# Side-chain choices for an antibody Fv against Chitinophaga GrpE

The target is the GrpE protein from Chitinophaga, possibly a single domain of it: MDPLLTLHIRIINQVFELDKKTTAKPELLSLQRNIDRIKQHFEEAGYTILNPLGEPYRETRVDYEASITGDMAAEMEIVNVIKPVVYYTEGGQKSILQKGVVIAAAK

The starting binder is an antibody Fv with these variable domains: VH: QVQLVQSGAEVKKPGASVKVSCKGSGYTFTSYSLHWVRQAPGQRLEWIGEILLKAVYAKYNQKFKGRVTLTVDISASTAYMELSSLRSEDTAVYYCARASKSGALAIWGQGTLVTVSS VL: DVVMTQSPLSLPVTPGEPASISCRSSQSVVRISGKNFLNWYLQKPGQSPQLLIYGVSNRASGVPDRFSGSGSGTDFTLKISRVEAEDVGVYYCMQNAYTPRTFGQGTKVEIK

Predicted structure:
């Protein structure tokens, strides 16, 4: 993998952690604007940062890896996201730069 | 024959919403992204956004922040662009276009005129 | 946003003459791969845009070889070696290196 793409993934993961931490604490919500702008710069540069939290779990998805917590059920959802799904696109060519790391549980 | 066929012309009042459809045929609908581009009378082309055709995510021109939503109905091979809180400056021809693998907009719909007037 | 600037904005031509259209971007359209993400479109009167050139110099399917593109980085040129009557319309350059995708102002080519 190109060293620049590796660097950008590391930065994106830190921005993802900051987003989670600031969203969890009302006194830190003022920082959300700065975090959103950083994410927007990456989006403009061809990165797509996906947080699948709350989506139905689908074992056929290839863009994340899931650990199951609790009992299996007919309907499962993503209840925690450790690492986001990251795509990189140049023009029309899209690749998975990082598989998401998620936790799924019964709805 | 690859084609994109759009819904017919619309006349709307300021503050309303419009939803334009774009039906693809002659190709595997989910294999290519769809883009939306508009052109106001006498003006340049303006990119609105793109959607990856499983409705997992879309990217938008921030100029339209909060007013545009791109969706898709895969079973009907149809994409939709909804623009809300319409203003007179939204009067334009709206195009859907399919990107090639190079990202260039190689296949275009016929365009849909949306007129916003009091 | 990457601003795309075309010159000239109006280009009256005599059939059989060459034509040249310039496009400049406010920042480089070269990405990590080293590729330039610059395209050219023609919008004939009353029609949807059609792709002419992608990736600076690659002709789209069915585009005659009298159309050629060149340039790199921020400066690009579309040339028509001998203009024909069917070539009238508005020519747009477009960058697809960054979001939002952006178009030039257009160059209206018409028969004088």
């Amino acid at each position: 993998m190109d060293p620049l793409l590796t660097l950008h993934i590391r930065i994106i993961n830190q921005v993802f952690e900051l987003d989670k931490k600031t969203t969890a604490k009302p006194e830190l919500l003022s920082l959300q604007r700065n975090i959103d702008r950083i994410k927007q710069h990456f989006e403009e540069a061809g990165y797509t940062i996906l947080n699948p939290l709350g989506e139905p779990y689908r074992e056929t998805r290839v863009d994340y890896e899931a650990s199951i917590t609790g009992d299996m059920a007919a309907e499962m959802e993503i209840v925690n996201v450790i690492k986001p799904v990251v795509y990189y696109t140049e023009g029309g060519q899209k690749s998975i730069l990082q598989k998401g790391v998620v936790i799924a549980a019964a709805k | 024959q690859v084609q994109l066929v759009q819904s017919g012309a619309e006349v709307k009042k300021p503050g309303a919403s419009v939803k334009v459809s774009c039906k693809g045929s002659g190709y595997t609908f989910t294999s290519y992204s769809l883009h939306w581009v508009r052109q106001a009378p006498g003006q340049r082309l303006e990119w609105i956004g793109e959607i990856l055709l499983k409705a997992v995510y879309a990217k938008y021109n921030q100029k339209f922040k909060g007013r545009v939503t791109l969706t898709v109905d895969i079973s009907a091979s149809t994409a939709y662009m909804e623009l809300s809180s319409l203003r007179s400056e939204d009067t334009a021809v709206y195009y859907c276009a399919r990107a090639s693998k190079s990202g260039a907009l190689a296949i275009w719909g016929q365009g849909t005129l949306v007129t916003v007037s009091s | 946003d990457v601003v795309m600037t075309q010159s000239p904005l109006s280009l009256p031509v005599t059939p059989g003459e060459p034509a040249s259209i310039s496009c400049r971007s406010s920042q480089s359209v070269v990405r990590i791969s080293g590729k330039n993400f610059l395209n050219w479109y023609l919008q004939k009167p009353g029609q949807s845009p059609q792709l002419l050139i992608y990736g600076v110099s690659n002709r789209a399917s069915g585009v005659p070889d009298r159309f050629s593109g060149s340039g790199s980085g921020t400066d690009f040129t579309l040339k028509i070696s001998r203009v024909e009557a069917e070539d009238v319309g508005v020519y747009y350059c477009m960058q697809n290196a960054y979001t939002p995708r952006t178009f030039g102002q257009g160059t209206k080519v018409e028969i004088k």

Binder residues carry H: for the heavy chain or L: for the light chain, and residues without a prefix belong to the target. Numbering runs sequentially along each chain. All structures and effects on binding come from computational prediction, and none has been measured.

The site combines helical residues (Leu4, Leu5, Gln40 and Glu43 to Ala45), strand residues (including Thr48, Leu50, Tyr87, Glu90 and Lys94) and a short loop at Gly91 and Gly92. Initially the heavy chain meets Gln40, Glu43, Thr48 and Leu50, while the light chain covers the target's N-terminal end, Glu44, Ala45, Glu90 and Gly91.

## Trial 1: H:p.Tyr57Lys + H:p.Ser100Ala

H:Tyr57 in CDR-H2 rests against Thr48 and Leu50, while H:Ser100 in CDR-H3 has no consistent target contact. With lysine and alanine in their places, the variant ranks lower than the start and is set aside. Its pose is uncertain. Losing the aromatic packing is a plausible cause, though the two mutations cannot be separated.

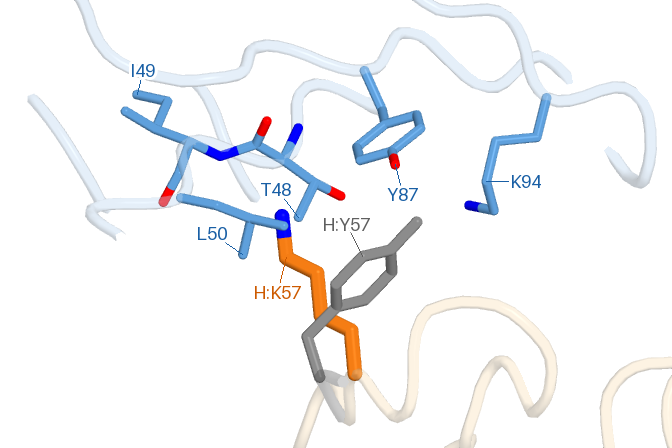
H:p.Tyr57Lys overlaid on the earlier pose, with the old side chain gray, the new one orange, and target Thr48, Ile49, Leu50, Tyr87 and Lys94 blue. Here and below, any dashes link polar atoms that lie close in one sampled model; the discussion ignores those that don't recur across predictions.

## Trial 2: L:p.Ser33Thr

L:Ser33 in CDR-L1 hydrogen-bonds to Glu90 through both its backbone and its hydroxyl. Threonine here is predicted to be harmful, so serine stays. No reliable pose emerges. Threonine keeps the hydroxyl, but its extra methyl may disturb the geometry that lets both bonds form.

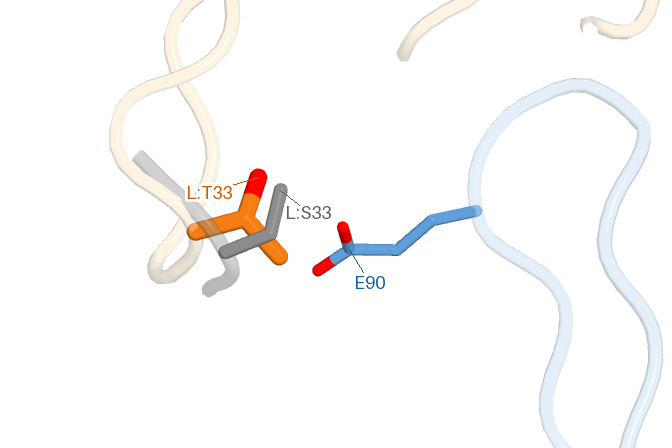
L:p.Ser33Thr overlaid on the earlier pose, beside target Glu90.

## Trial 3: H:p.Lys101Ser

H:Lys101 in CDR-H3 only grazes Gly92 and Gln93. Shortening it to serine gives a poorer predicted binder, and the start remains the best design so far. The variant cannot be placed confidently, and such faint original contacts do not explain the drop. The positive charge may be useful near a site rich in glutamates.

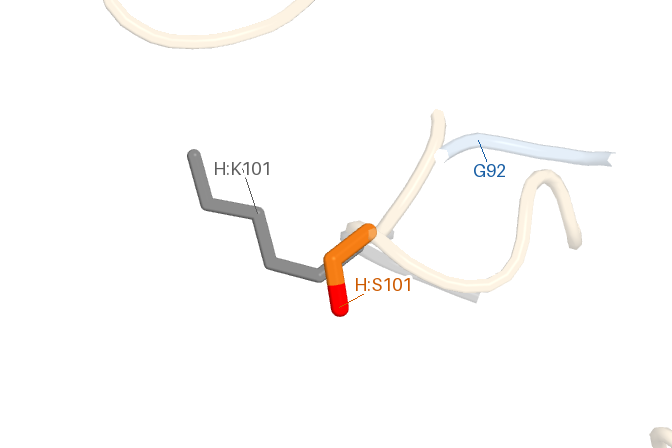
H:p.Lys101Ser overlaid on the earlier pose, near target Gly92.

## Trial 4: L:p.Phe37Tyr

The ring of L:Phe37 in CDR-L1 lies against Glu90 and Gly91, and tyrosine adds a hydroxyl to it. The predicted effect is positive, making this the best design so far. L:Tyr37 keeps both contacts and gains a hydrogen bond to Glu90. The benefit probably comes from giving the carboxylate another donor without sacrificing packing.

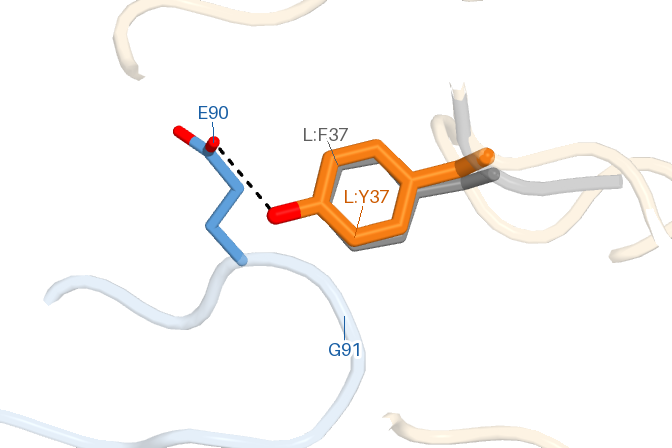
L:p.Phe37Tyr with target Glu90 and Gly91.

## Trial 5: H:p.Lys101Ser + L:p.Tyr98Arg

H:Lys101 now just brushes Gln93, and L:Tyr98 in CDR-L3 sits against Ala45. Changing them to serine and arginine ranks far lower than the best design so far, so neither is kept. The model settles on no dependable pose. The serine was already unfavorable in the starting background, but this pair alone cannot apportion the damage.

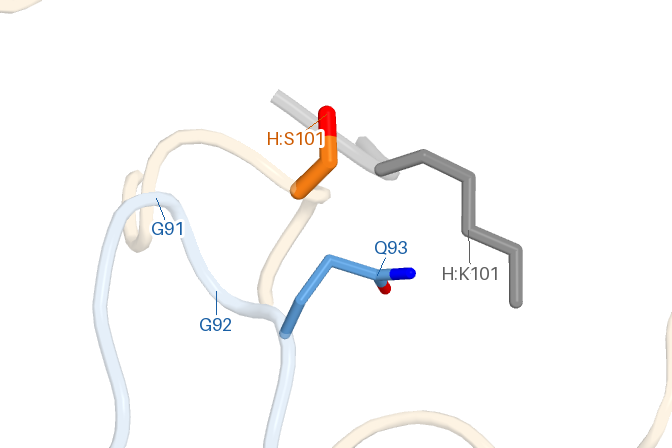
H:p.Lys101Ser with target Gly91, Gly92 and Gln93.

## Trial 6: L:p.Tyr98Arg

Here arginine replaces the tyrosine on Ala45 with no other change. The result is a much poorer predicted binder, and L:Tyr98 stays. The pose is again unresolved. This mutation is enough for a large loss by itself, perhaps because a flexible, charged side chain covers alanine's methyl less well than a ring does.

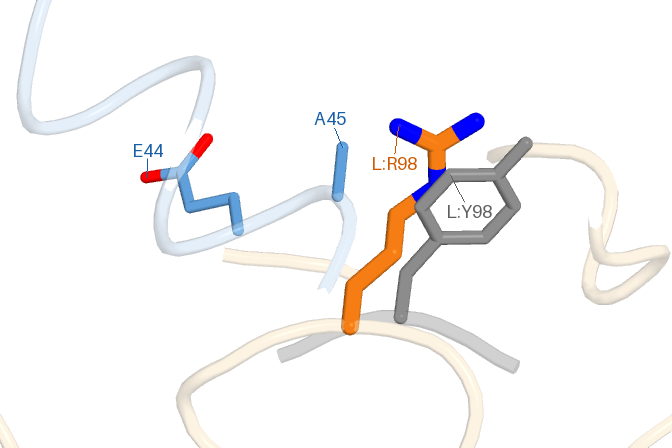
L:p.Tyr98Arg beside target Glu44 and Ala45.

## Trial 7: L:p.Arg31Tyr

L:Arg31 in CDR-L1 hydrogen-bonds to Tyr88 and the backbone of Ala45, and lies along Ala45 and Glu90. Tyrosine has a strongly negative predicted effect and is dropped. Its contacts cannot be assigned with confidence. A rigid, neutral ring presumably cannot reproduce arginine's multiple donors or its positive charge beside Glu90.

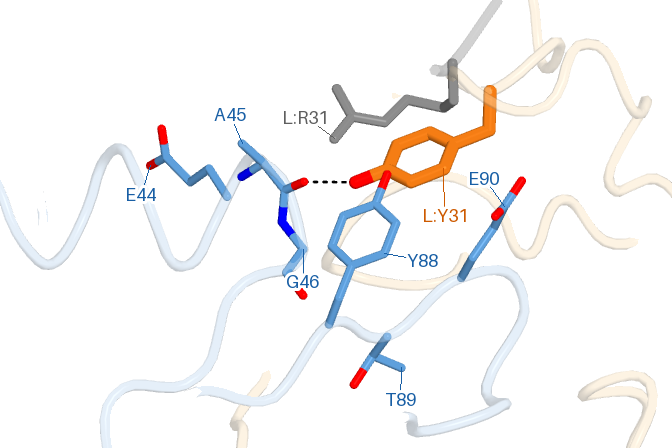
L:p.Arg31Tyr among target residues including Ala45, Tyr88 and Glu90.

## Trial 8: L:p.Val56Ala

L:Val56 in CDR-L2 makes no lasting contact with the target. Trimmed to alanine, the design ranks lower, so valine is retained. Alanine makes no lasting contact either, which leaves the result unexplained by the interface. An indirect effect on neighboring binder loops is possible.

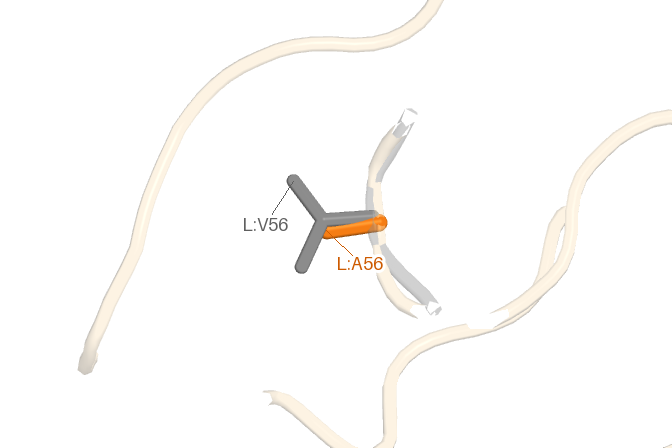
L:p.Val56Ala, with no target residue near enough to be drawn.

## Trial 9: L:p.Ile32Ser

L:Ile32 in CDR-L1 nestles against Asp2, Leu4 and Leu5, while its backbone hydrogen-bonds to Glu90. Serine is predicted to be very harmful and is not kept. There is no trustworthy pose to inspect, but a small polar side chain would likely give up the hydrophobic contact with the two leucines.

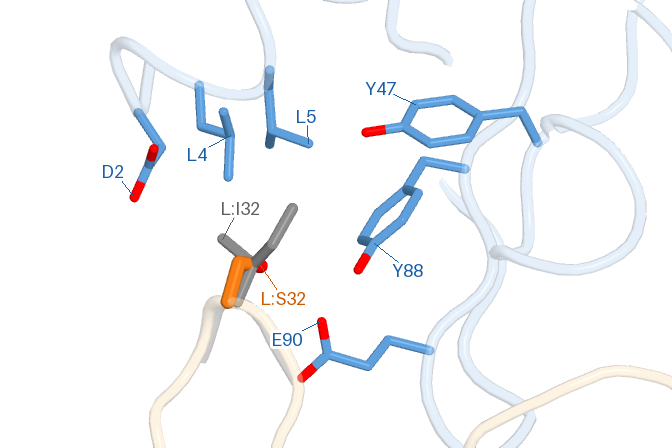
L:p.Ile32Ser overlaid on the earlier pose, near target residues including Asp2, Leu4, Leu5 and Glu90.

## Trial 10: L:p.Ile32Tyr

The same isoleucine on Asp2, Leu4 and Leu5 now becomes tyrosine. This variant is a poorer predicted binder than the best design so far, though the loss is smaller than with serine. Its placement is uncertain too. Tyrosine may preserve some nonpolar contact while fitting the patch less well than isoleucine, which stays.

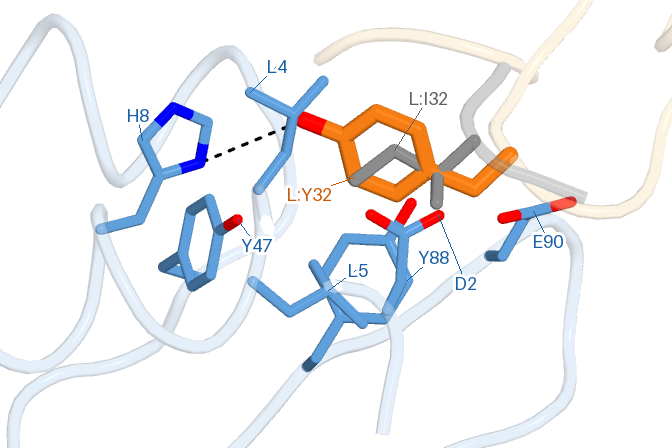
L:p.Ile32Tyr with nearby target residues including Asp2, Leu4, Leu5 and His8.

## Trial 11: H:p.Ala55Pro

H:Ala55 in CDR-H2 has only a glancing contact with Lys94. With proline there, the design ranks far higher and becomes the best design so far.

H:Pro55 settles against Leu50 and Tyr87. The backbone of H:Lys54 gains a hydrogen bond to Lys94, and H:Lys101 forms a main-chain bond with Gly92. In exchange, H:Leu52 leaves Lys94, and H:Lys59 loses its salt bridge to Glu43 and its bond to that residue's backbone. Proline probably helps both by covering a hydrophobic patch and by restricting the loop to a suitable shape.

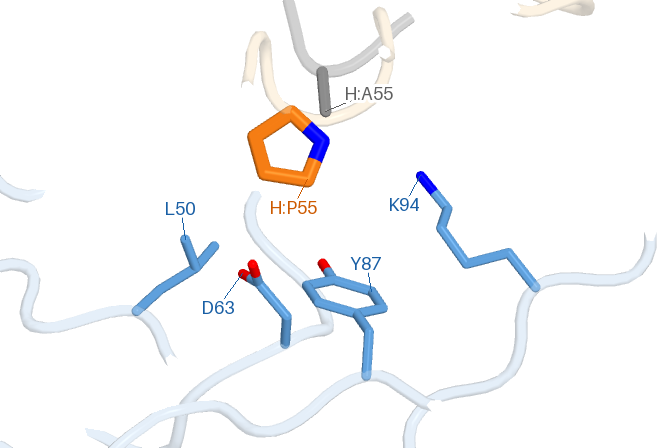
H:p.Ala55Pro with target Leu50, Asp63, Tyr87 and Lys94.

## Trial 12: H:p.Pro55Val + L:p.Ser33Arg

Valine replaces the proline on Leu50 and Tyr87, and arginine replaces the serine bonded to Glu90. The predicted effect is strongly negative, and both are discarded. No clear binding mode is found. Valine may loosen the loop, and arginine may be too large for serine's spot despite its complementary charge. Either or both could be responsible.

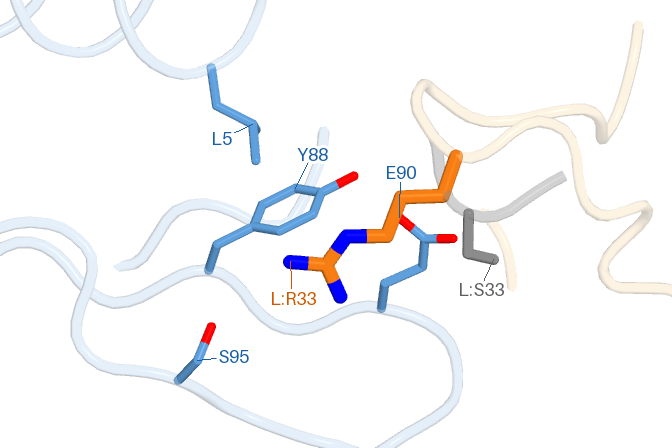
L:p.Ser33Arg with target Leu5, Tyr88, Glu90 and Ser95.

## Trial 13: H:p.Lys59Phe

H:Lys59 in CDR-H2 currently leans on Glu43 and hydrogen-bonds to Thr48 and the backbone of Tyr47. Phenylalanine makes a far poorer predicted binder, so lysine remains.

The ring merely skims those residues. CDR-H3 also shifts: H:Lys101 trades its backbone bond with Gly92 for one to Gln93, and H:Gly103 bonds to the Gly91 backbone. The likeliest problem is that phenylalanine has no donor to offer this polar stretch of strand.

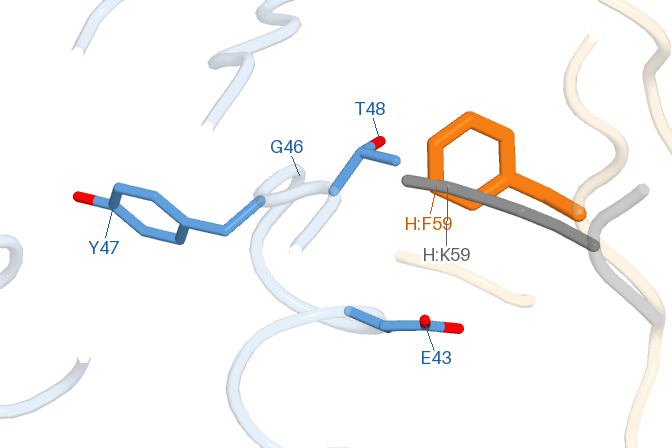
H:p.Lys59Phe with target Glu43, Gly46, Tyr47 and Thr48.

## Trial 14: H:p.Lys54Pro

H:Lys54 in CDR-H2 hydrogen-bonds to Lys94 through its backbone. Proline is predicted to be harmless but ranks about the same, so it is not adopted. The bond survives, and H:Lys59 recovers its salt bridge and hydrogen bond with Glu43. The swap is probably tolerated because the Lys94 contact uses a main-chain carbonyl, which proline also has.

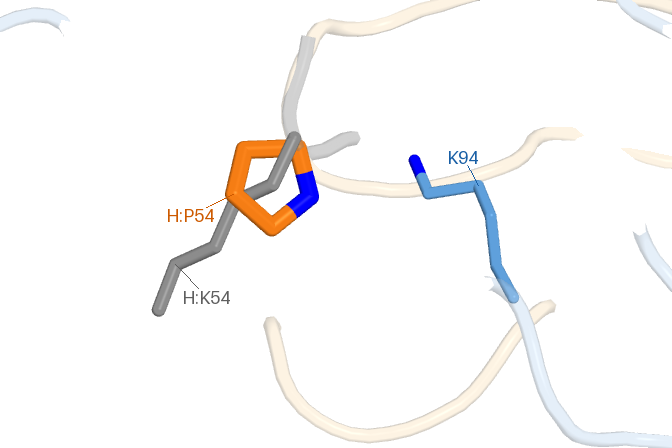
H:p.Lys54Pro beside target Lys94.

## Trial 15: H:p.Tyr57Leu + H:p.Ser102Asn

At this stage H:Tyr57 hydrogen-bonds to Glu43 and spans Glu43, Thr48 and Leu50, while H:Ser102 in CDR-H3 lightly touches Gly91 and Gly92. The leucine and asparagine variant ranks lower and is left behind.

H:Leu57 contacts Tyr87 instead, and H:Asn102 scarcely reaches Gly91. H:Gly103 gains a main-chain bond with Gly91, but the bonds from H:Lys59 to Tyr47 and H:Lys101 to Gly92 disappear. As in trial 1, removing the tyrosine may be costly, although neither trial isolates it.

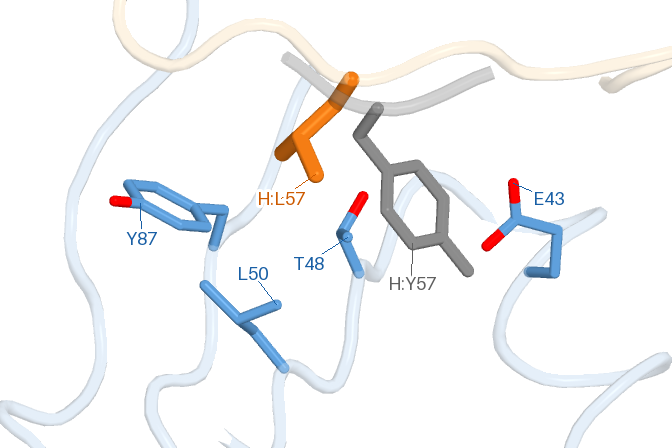
H:p.Tyr57Leu with target Glu43, Thr48, Leu50 and Tyr87.

## Trial 16: H:p.Leu52Asp + L:p.Thr99Arg

H:Leu52 in CDR-H2 makes only marginal contact with Thr48. L:Thr99 in CDR-L3 rests on Glu44 and shares a main-chain hydrogen bond with it. Together, aspartate and arginine are predicted to be helpful, and both enter the best design so far.

H:Asp52 forms a salt bridge with Lys94, and L:Arg99 keeps threonine's contacts. H:Lys59 also presses against Thr48, and H:Ser102 gains a main-chain bond with Gly92. The new charge pair is an appealing explanation, but arginine may also suit its acidic surroundings, so the credit belongs to the pair of mutations.

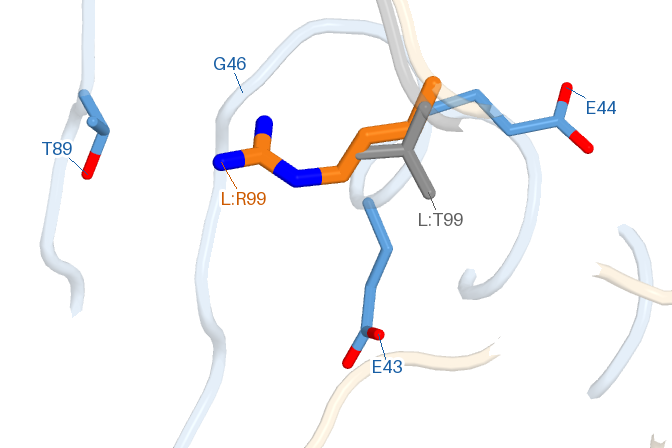
L:p.Thr99Arg with target Glu43, Glu44, Gly46 and Thr89.

## Trial 17: H:p.Lys54Trp + L:p.Arg31Lys

H:Lys54 has its backbone bond to Lys94, while L:Arg31 bonds to the Ala45 backbone and contacts Ala45 and Glu90. Substituting tryptophan and lysine has a negative predicted effect, and neither is carried forward.

H:Trp54 loses the bond and hardly meets Lys94. L:Lys31 keeps its hydrogen bond and the Glu90 contact but loses the packing against Ala45. The bond between H:Ser102 and Gly92 also goes. Tryptophan's bulk, lysine's smaller head group or both may be to blame.

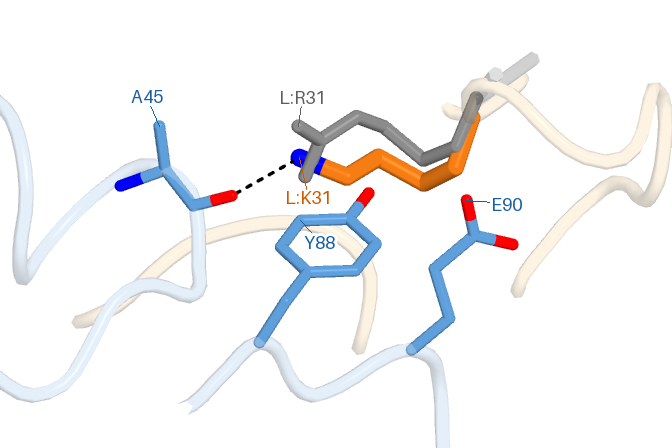
L:p.Arg31Lys with target Ala45, Tyr88 and Glu90.

## Trial 18: H:p.Gly103Tyr

H:Gly103 in CDR-H3 sits just within reach of Gly91 and Gly92. Tyrosine yields a poorer predicted binder, so glycine stays.

The new ring lies on Gly92 and Gln93, H:Tyr57 gains contact with Tyr87 and a hydrogen bond to Lys94, and L:Asn96 meets Gly91. However, the bonds from H:Lys59 to Tyr47 and H:Ser102 to Gly92 are lost. Making room for the ring seems to cost more than the added contacts return.

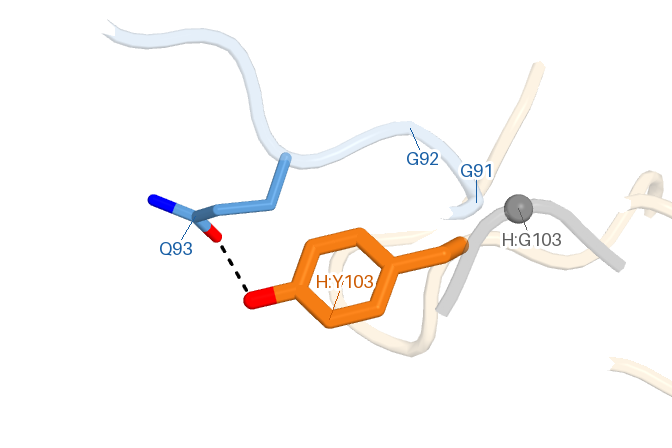
H:p.Gly103Tyr with target Gly91, Gly92 and Gln93.

## The best design and what this target wants

The overall best is the trial 16 design, carrying H:p.Leu52Asp + H:p.Ala55Pro + L:p.Phe37Tyr + L:p.Thr99Arg. It ranks far higher than the start, and its interface is predicted with confidence.

Its sequence is: VH: QVQLVQSGAEVKKPGASVKVSCKGSGYTFTSYSLHWVRQAPGQRLEWIGEIDLKPVYAKYNQKFKGRVTLTVDISASTAYMELSSLRSEDTAVYYCARASKSGALAIWGQGTLVTVSS VL: DVVMTQSPLSLPVTPGEPASISCRSSQSVVRISGKNYLNWYLQKPGQSPQLLIYGVSNRASGVPDRFSGSGSGTDFTLKISRVEAEDVGVYYCMQNAYRPRTFGQGTKVEIK

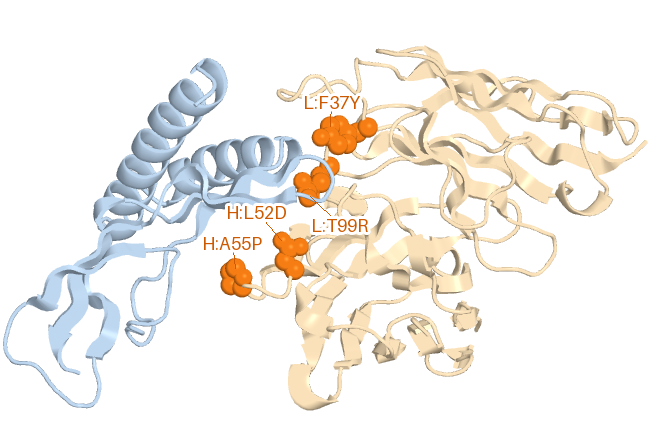
The whole final complex, with the target pale blue, the binder pale orange and the side chains that differ from the start as orange spheres.

On the light chain, the predictions favor surrounding Glu90 with hydrogen-bond donors: the backbones of L:Ile32 and L:Ser33 and the hydroxyls of L:Ser33 and L:Tyr37. They also favor a branched aliphatic side chain at L:Ile32 for Leu4 and Leu5, the long donor L:Arg31 for the Ala45 backbone, and the aromatic L:Tyr98 against Ala45.

On the heavy chain, they favor the compact, rigid H:Pro55 by Tyr87 and the donor H:Lys59 for Tyr47 and Thr48, and probably the ring of H:Tyr57 over Thr48 and Leu50. Acidic H:Asp52 opposite Lys94 is favored jointly with L:Arg99 on Glu44. CDR-H3 meets Gly92 through its backbone and fares better with H:Lys101 and H:Gly103 left in place.

The predictions argue against replacing the donors L:Arg31 or H:Lys59 with aromatic rings, putting serine or arginine in place of the packing residues L:Ile32 and L:Tyr98 respectively, and adding bulk at L:Ile32, L:Ser33 or H:Gly103. They also counsel care away from the interface, since even trimming L:Val56 carries a predicted cost.